Designing a nanobody against a Pseudomonas Cro/CI regulator

A histidine, able both to pack and to hydrogen-bond, sits on a strand in the binding site of this target, a Cro/CI family transcriptional regulator from Pseudomonas. Nothing here is measured experimentally: structures and binding effects are all computational predictions.

Target sequence: MRPEEILIPQYDVRGAMGHGQVPADYNEAIRNLVIREDVLREKGVTYTSPEALAMITGWGQSMEGTINDKDPVIVDRGVNEFIGEGVYVLTWHGLLYIKRVQQKDAEHFWLISDNPKNKDLEARIEDVTIHAKVLLVWNAKKV

Starting nanobody: EVQLVESGGGLVQAGGSLRLSCVASGIASSLDSVAWYRQPPGNERDWVATIGSSKTKYADSVKGRFTVSRDNAKNTLYLQMNSLEPEDTATYYCWDFWDNIWGQGTLVTVSS

The predicted pose of the binder on its target:
């Protein structure tokens, strides 16, 4: 690996929540990513440290339009609290979500689904654990 | 390379207390998102508490009765369970979110 490159490891966050079972044919499109730091900079990506970067596989339909099911998603694990509106990886009442988060008031977040077919949810801040902030999504298109 | 081992489970009467331990082995620097779960007999795993970096958070069913703490020098998470109820009977697991590591679990049985 060259000095100007960053290794971004893949994590299987769905397996973590699924009690250790992962369907054998559910595979990531991209495993560990090696990328030049200046490519991230050109895309306007800032992060807490190169070691905090992680790649996960997006899931579900609630964030369609931003994150489609099975899209590769780059996140910053160094962001483990709310630092302003953005898309976050979080757990709420023991379930794993990727949601857009806004602060509603001193005690509540809005957990926003970017898919307009889904309802936004009100959550108490104390019930939400933030694991990471989403930095990039790679949408693949058939041409 | 990271392993989690829970201990401290056992049989206790309602109203009693237990302290569970979760010992991490390996290069365990990731306590940013660590959680306790439990699985009641014949049911799915339920979230209990998370010690993450932002603050310790608890499920409503255990709030005020359970306390999570950690000893970083020993790479150990603790779950102090007070005022135990029969509904707390379950296998208790600790979990490291990013490394996708579950412990083997420790059984807590609360008799009435």
């Amino acid at each position: 690996m060259r000095p100007e490159e960053i290794l971004i490891p893949q994590y299987d966050v769905r397996g973590a929540m699924g009690h250790g079972q992962v369907p054998a044919d559910y595979n990531e499109a991209i495993r560990n990513l090696v990328i030049r730091e200046d490519v991230l900079r050109e895309k306007g990506v800032t992060y807490t440290s190169p070691e905090a970067l992680a790649m996960i596989t997006g899931w579900g339909q609630s964030m369609e339009g931003t994150i489609n099911d099975k899209d590769p998603v780059i996140v910053d694990r160094g962001v483990n609290e709310f630092i302003g509106e953005g898309v976050y990886v979080l757990t709420w009442h023991g379930l794993l979500y990727i949601k857009r988060v806004q602060q509603k008031d001193a005690e509540h977040f809005w957990l926003i689904s970017d898919n307009p077919k889904n309802k936004d949810l009100e959550a108490r801040i104390e019930d939400v654990t933030i694991h990471a902030k989403v930095l990039l999504v790679w949408n693949a298109k058939k041409v | 390379e990271v392993q989690l081992v829970e201990s401290g489970g056992g049989l206790v009467q309602a109203g009693g207390s237990l302290r569970l331990s979760c010992v991490a082995s390996g290069i365990a620097s990731s306590l940013d998102s660590v959680a306790w779960y439990r699985q009641p007999p014949g049911n799915e795993r339920d979230w209990v508490a998370t010690i993450g970096s932002s603050k310790t958070k608890y499920a409503d069913s255990v709030k005020g009765r359970f306390t999570v703490s950690r000893d970083n020098a020993k790479n150990t998470l603790y779950l102090q369970m007070n005022s135990l109820e029969p509904e707390d009977t379950a296998t208790y697991y600790c979990w490291d979110f990013w490394d996708n590591i579950w412990g083997q679990g420790t059984l807590v049985t609360v008799s009435s």

Residues are numbered sequentially along each chain, not by an antibody scheme. Every mutation is in the nanobody, and each candidate is compared with the parent sequence, the best design so far.

Candidate 1. Could p.Asp32Glu/p.Ser33Met/p.Trp98Phe/p.Asn100Phe weaken the interaction with the target? Prediction: Yes, it likely weakens it. In the parent's CDR3, Trp98 rests against target Tyr11, Val13, Arg77, His131 and Ala132, and Asn100 against target Ala16; the two CDR1 residues only graze the surface. The variant cannot be placed reliably. Shrinking Trp98 is a plausible but unisolated cause.

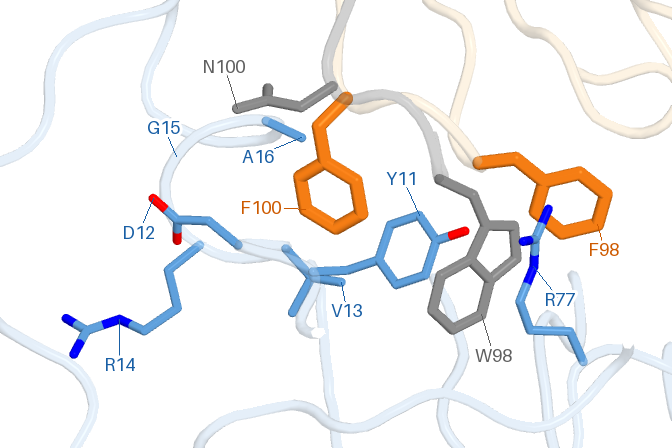
p.Trp98Phe/p.Asn100Phe is overlaid on the parent's pose near target Tyr11, Val13, Ala16 and Arg77, with old side chains gray, new ones orange and target residues blue. In every panel, a dashed line is a polar contact in that particular model; the text goes by what most predictions agree on, which may be fewer bonds.

Candidate 2. What does p.Asp32Asn/p.Ser33Leu/p.Asn100Asp mean for target engagement? Prediction: Probably weaker engagement, though with some doubt. The original residues brush target Arg77 and His131 and lie against Ala16, respectively. No dependable pose emerges for their replacements, so the cause stays open.

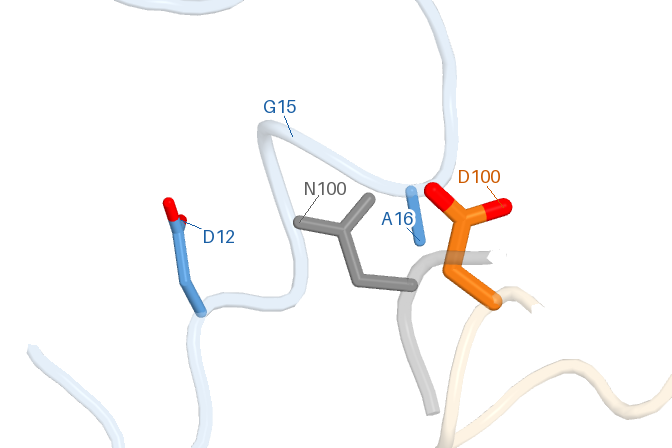
p.Asn100Asp is shown beside target Asp12, Gly15 and Ala16.

Candidate 3. True or false: the p.Asn100Leu variant binds less tightly than the parent sequence? Prediction: False; it binds far more tightly. Where Asn100 meets only target Ala16, leucine also reaches Tyr11, Asp12 and Val13, suggesting that it covers this partly nonpolar loop better. Binder Phe97 gains target Met17, and binder Trp98 adds a hydrogen bond to the target's His131 backbone. This becomes the parent sequence.

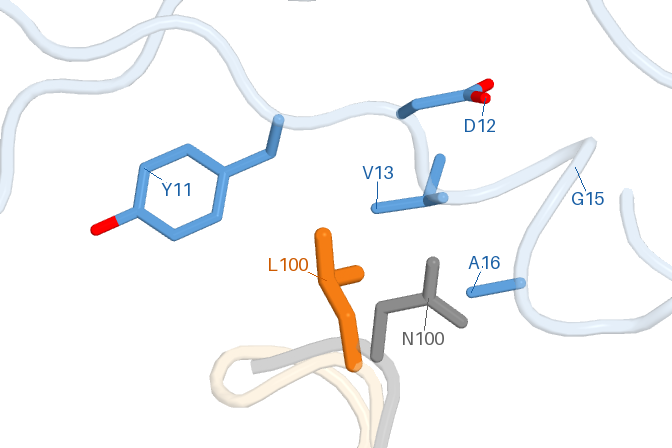
p.Asn100Leu is shown with target Tyr11, Asp12, Val13 and Ala16.

Candidate 4. Any binding benefit from p.Thr50Gly/p.Ser54Val/p.Lys55Ile/p.Trp98Ser? Prediction: None. It's a large liability. The three CDR2 residues make little or no contact in the parent, whereas Trp98 spans a broad patch including target Tyr11, Val13, Ile56 and Val75. The variant has no reliable pose, plausibly because a small, polar serine cannot cover that surface.

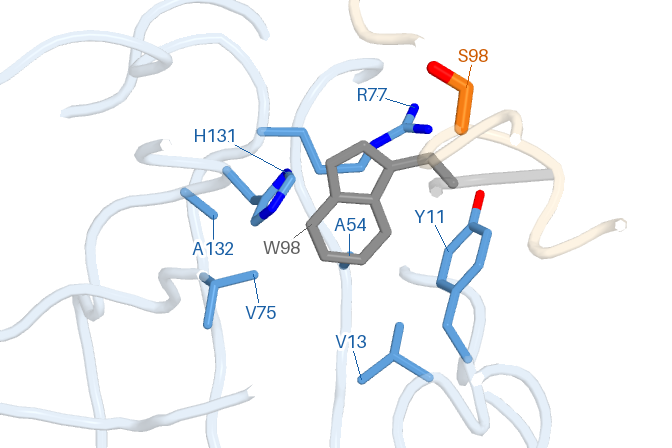
p.Trp98Ser is overlaid on the parent's pose among target Tyr11, Val13, Val75 and His131.

Candidate 5. Does p.Ser53Val/p.Lys57Asn/p.Phe97Leu/p.Leu100Asn reduce affinity for the target? Prediction: No, it raises it, and this becomes the parent sequence. In CDR2, Val53 trades a hydrogen bond to target Asn80 for packing, and Asn57 bonds to target Thr129 instead of the Ile125 and Val128 backbone. Leu97 keeps target Val13, Leu96 and His131 but loses Met17 and Val89, while the restored Asn100 exchanges leucine's packing for a bond to the target's Asp12 backbone. The pose shifts: binder Ser33 and Ser54 gain hydrogen bonds to target His131 and Asn80, and binder Asp60 loses both a salt bridge with target Arg124 and a like-charge approach to Asp127. The gain may reflect this overall reseating.

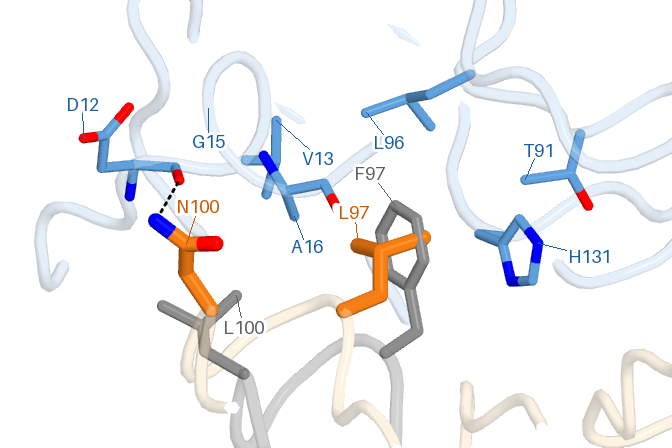
p.Phe97Leu/p.Leu100Asn is shown with target Asp12, Val13, Leu96 and His131.

Candidate 6. Could p.Ser29Glu/p.Asn57Gln/p.Trp95Ile/p.Leu97Met weaken the interaction? Prediction: Yes, it likely weakens it greatly. The parent uses Asn57 to bond to target Thr129, Trp95 to cover target Ala16, and Leu97 to meet target Val13, Leu96 and His131; Ser29 is peripheral. Reshaping three contacts together may spoil the fit, but there is no trustworthy pose to confirm it.

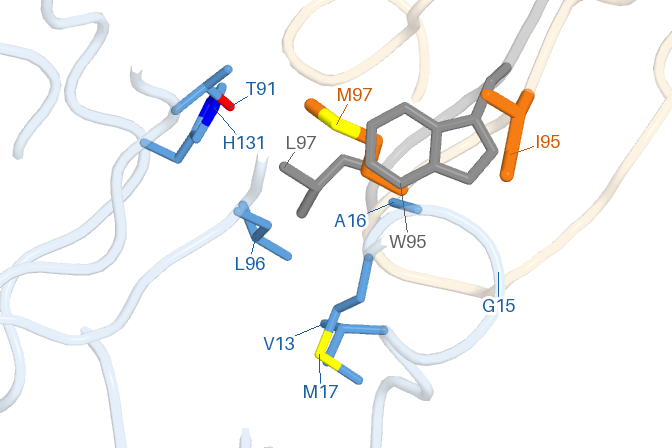
p.Trp95Ile/p.Leu97Met is shown with target Val13, Ala16, Leu96 and His131.

Candidate 7. What does p.Leu31Phe/p.Val34Ala/p.Ser54Val mean for target engagement? Prediction: Stronger engagement, so all three mutations are carried forward. Val54 leans on target Asn80, whose backbone the serine hydrogen-bonded, and binder Asn57 picks up target Asp127. CDR1 positions 31 and 34 lack steady contact before and after, so any contribution from them is presumably indirect.

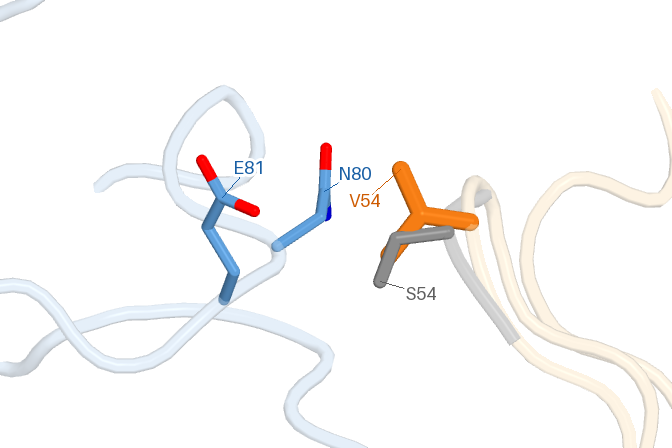
p.Ser54Val is shown beside target Asn80 and Glu81.

Candidate 8. True or false: the p.Lys55Met/p.Asn57His/p.Trp95Met/p.Trp98Phe variant binds less tightly than the parent sequence? Prediction: True, far less tightly. By now Lys55 hydrogen-bonds to the target backbone at Ile125 and Val128, which methionine's side chain cannot mimic. Asn57, bonded to target Glu126 and Thr129, is also replaced, as are both CDR3 tryptophans. The variant finds no convincing placement, and blame cannot be divided.

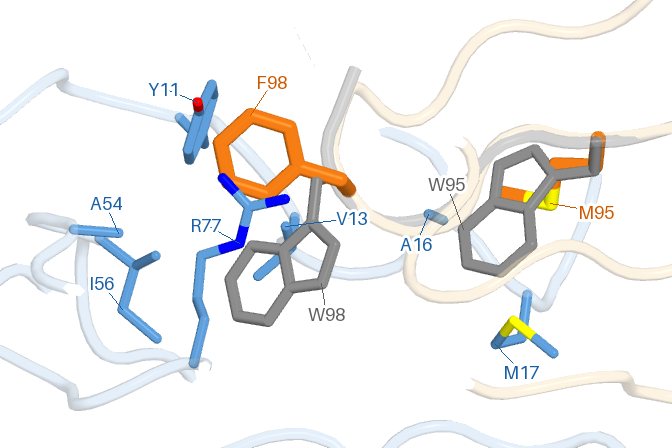
p.Trp95Met/p.Trp98Phe is overlaid on the parent's pose near target Tyr11, Val13, Ala16 and Arg77.

Candidate 9. Any binding benefit from p.Ala28Asp/p.Ser30Asn/p.Asp99Leu? Prediction: No benefit, no harm, so the parent stays. CDR1 positions 28 and 30 make no lasting contact in either form. Position 99 loses a faint touch on target Tyr11 while binder Trp98 gains target Ile56, leaving the interface much the same.

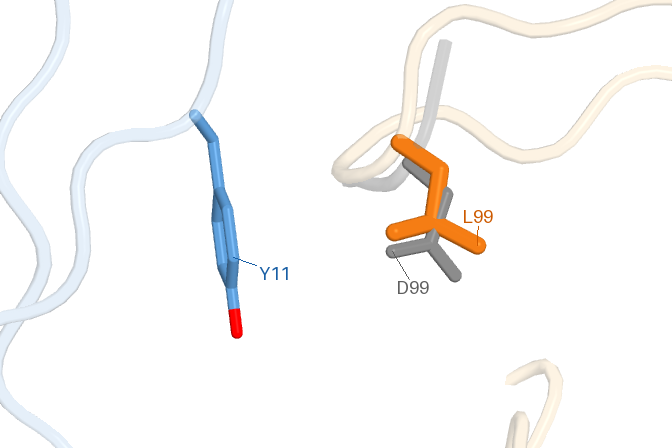
p.Asp99Leu is shown beside target Tyr11.

Candidate 10. Does p.Ala28Asp alone reduce affinity? Prediction: Yes, it reduces it. Neither alanine nor aspartate steadily touches the target, so the contacts explain neither this loss nor its absence in the previous combination.

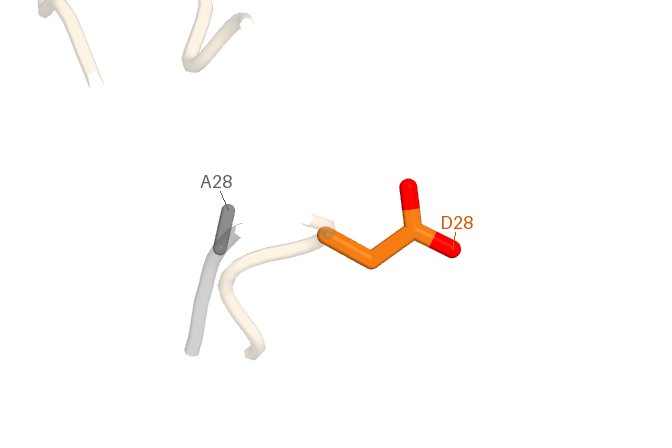
p.Ala28Asp is shown with no target residue close enough to draw.

Candidate 11. Could p.Val53Tyr weaken the interaction? Prediction: Yes, it likely does. Tyrosine sits against target Asn80 as valine does, but binder Leu97 loses target Leu96. The bulkier ring may nudge the nanobody enough to loosen CDR3 packing.

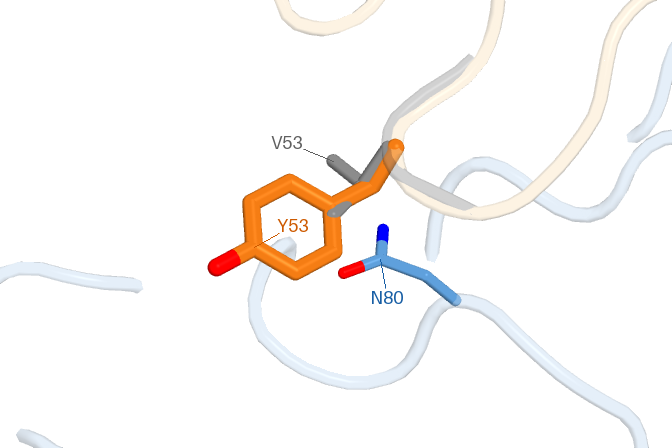
p.Val53Tyr is shown beside target Asn80.

Candidate 12. What does p.Ser29Tyr/p.Ser33Trp/p.Val53Ile/p.Leu97Trp mean for target engagement? Prediction: Much weaker engagement. In the parent, Ser33 hydrogen-bonds to target His131 and Leu97 lies against that same residue; Ser29 and Val53 face target Arg77 and Asn80. All four side chains grow, and no reliable pose remains. Crowding around the histidine is a reasonable guess.

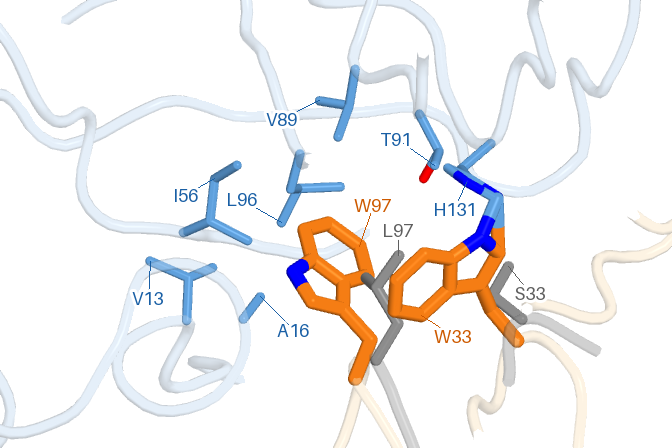
p.Ser33Trp/p.Leu97Trp is shown with target Val13, Val89, Leu96 and His131.

Candidate 13. True or false: the p.Ser33Thr/p.Thr50Ile/p.Val53Leu/p.Lys55Ser variant binds less tightly than the parent sequence? Prediction: True, it binds less tightly. Ile50 makes fuller contact with target Thr91 and His131, and Leu53 keeps target Asn80. However, Thr33 lacks the hydrogen bond to target His131, Ser55 lacks lysine's backbone bonds, and binder Leu97 loses target Leu96. The added packing apparently cannot repay those losses.

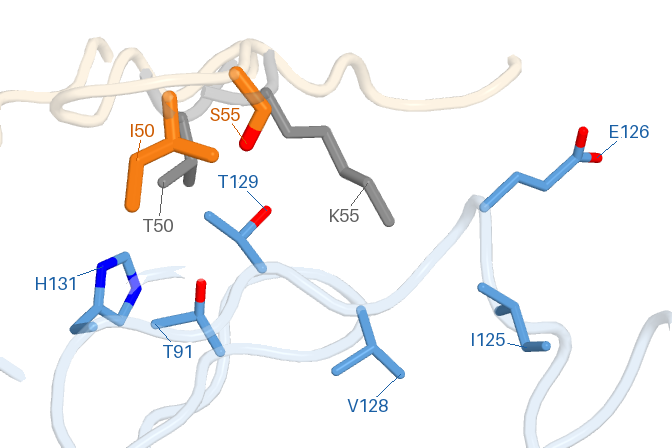
p.Thr50Ile/p.Lys55Ser is shown with target Thr91, Ile125, Val128 and His131.

Candidate 14. Any binding benefit from p.Asn57His? Prediction: None. It's a large liability. Histidine keeps asparagine's bonds to the target's Glu126 backbone and Thr129, and touches more of that stretch, but binder Lys55 loses its bond to the target's Val128 backbone. The ring may displace the lysine, although that hardly explains so large a drop.

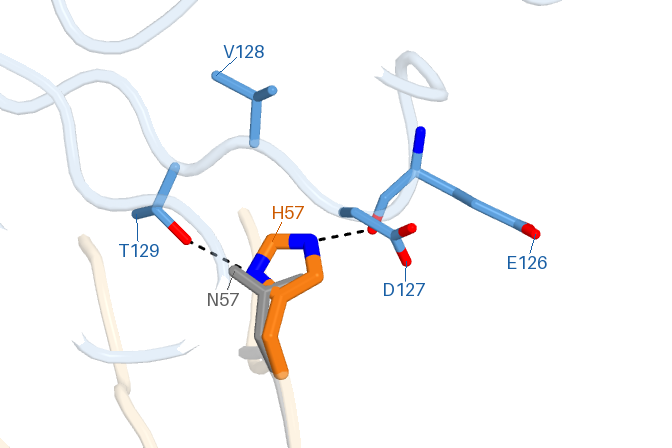
p.Asn57His is shown with target Glu126, Asp127, Val128 and Thr129.

Candidate 15. Does p.Asp99Leu alone reduce affinity? Prediction: No, it leaves it about as is, and the parent stays. Leucine settles against target Tyr11, which aspartate only skims. This contact at the edge of the interface seems to count for little.

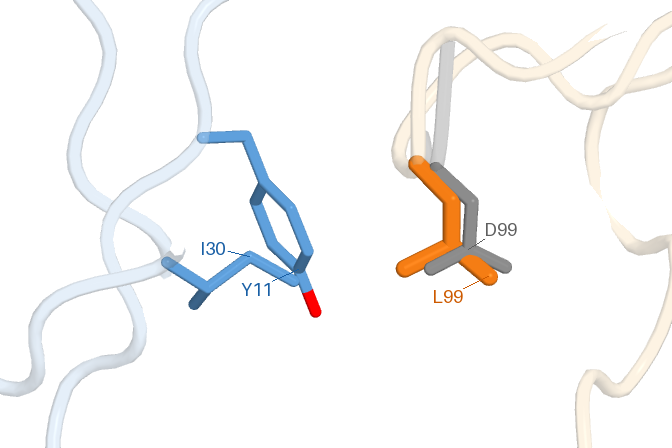
p.Asp99Leu is shown with target Tyr11 and Ile30.

Candidate 16. Could p.Val53Asn/p.Asn57Tyr/p.Trp95Leu/p.Trp98Tyr weaken the interaction? Prediction: Yes, it likely weakens it severely. The mutations alter the partners of target Asn80, Thr129, Ala16 and the Tyr11 patch at once, and the variant cannot be docked with confidence. A ring at binder position 57 and the loss of both tryptophans are all suspects.

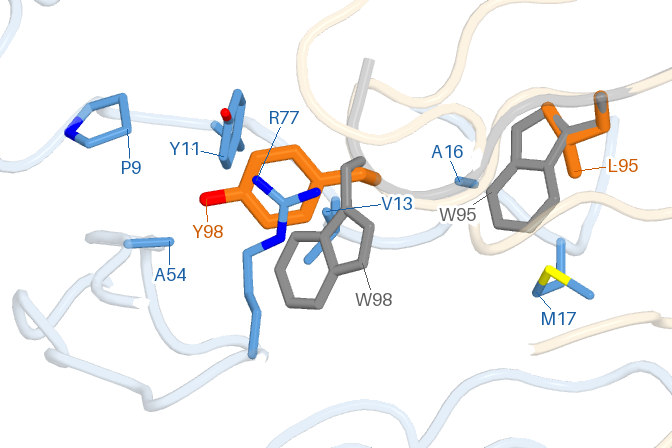
p.Trp95Leu/p.Trp98Tyr is overlaid on the parent's pose near target Tyr11, Val13, Ala16 and Arg77.

The best design overall is candidate 7, predicted to bind far better than the start and to adopt a confidently modelled pose. Its net change is p.Leu31Phe/p.Val34Ala/p.Ser53Val/p.Ser54Val/p.Lys57Asn/p.Phe97Leu.

Final nanobody: EVQLVESGGGLVQAGGSLRLSCVASGIASSFDSAAWYRQPPGNERDWVATIGVVKTNYADSVKGRFTVSRDNAKNTLYLQMNSLEPEDTATYYCWDLWDNIWGQGTLVTVSS

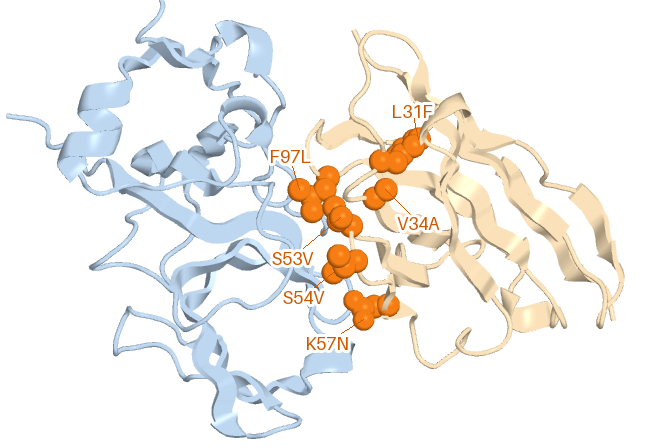
The whole final complex is shown with the target pale blue, the nanobody pale orange and side chains that differ from the start as orange spheres.

What does this target want from a binder? The predictions favor a hydrophobic CDR3, with Trp98 across target Tyr11, Val13, Val75, Arg77, His131 and Ala132, Leu97 on target Leu96 and His131, and Trp95 on target Ala16. Every candidate replacing either tryptophan fares worse, though always alongside other mutations. At binder position 100, leucine helps greatly in the early pose, while asparagine supplies a hydrogen bond in the shifted one. Framework Tyr37, Trp47 and Trp102 add contacts around target Ala16, Met17, His93 and Gly94.

Elsewhere the predictions favor well-fitted hydrogen bonding: a small Ser33 at target His131, a long Lys55 reaching the target's Ile125 and Val128 backbone, and a compact Asn57 at target Glu126 and Thr129. Valines at binder positions 53 and 54 suit target Asn80. The predictions discourage rings at binder positions 53 and 57, a lone aspartate substitution at 28, and combined bulk around target His131. Extra contact alone does not guarantee stronger predicted binding.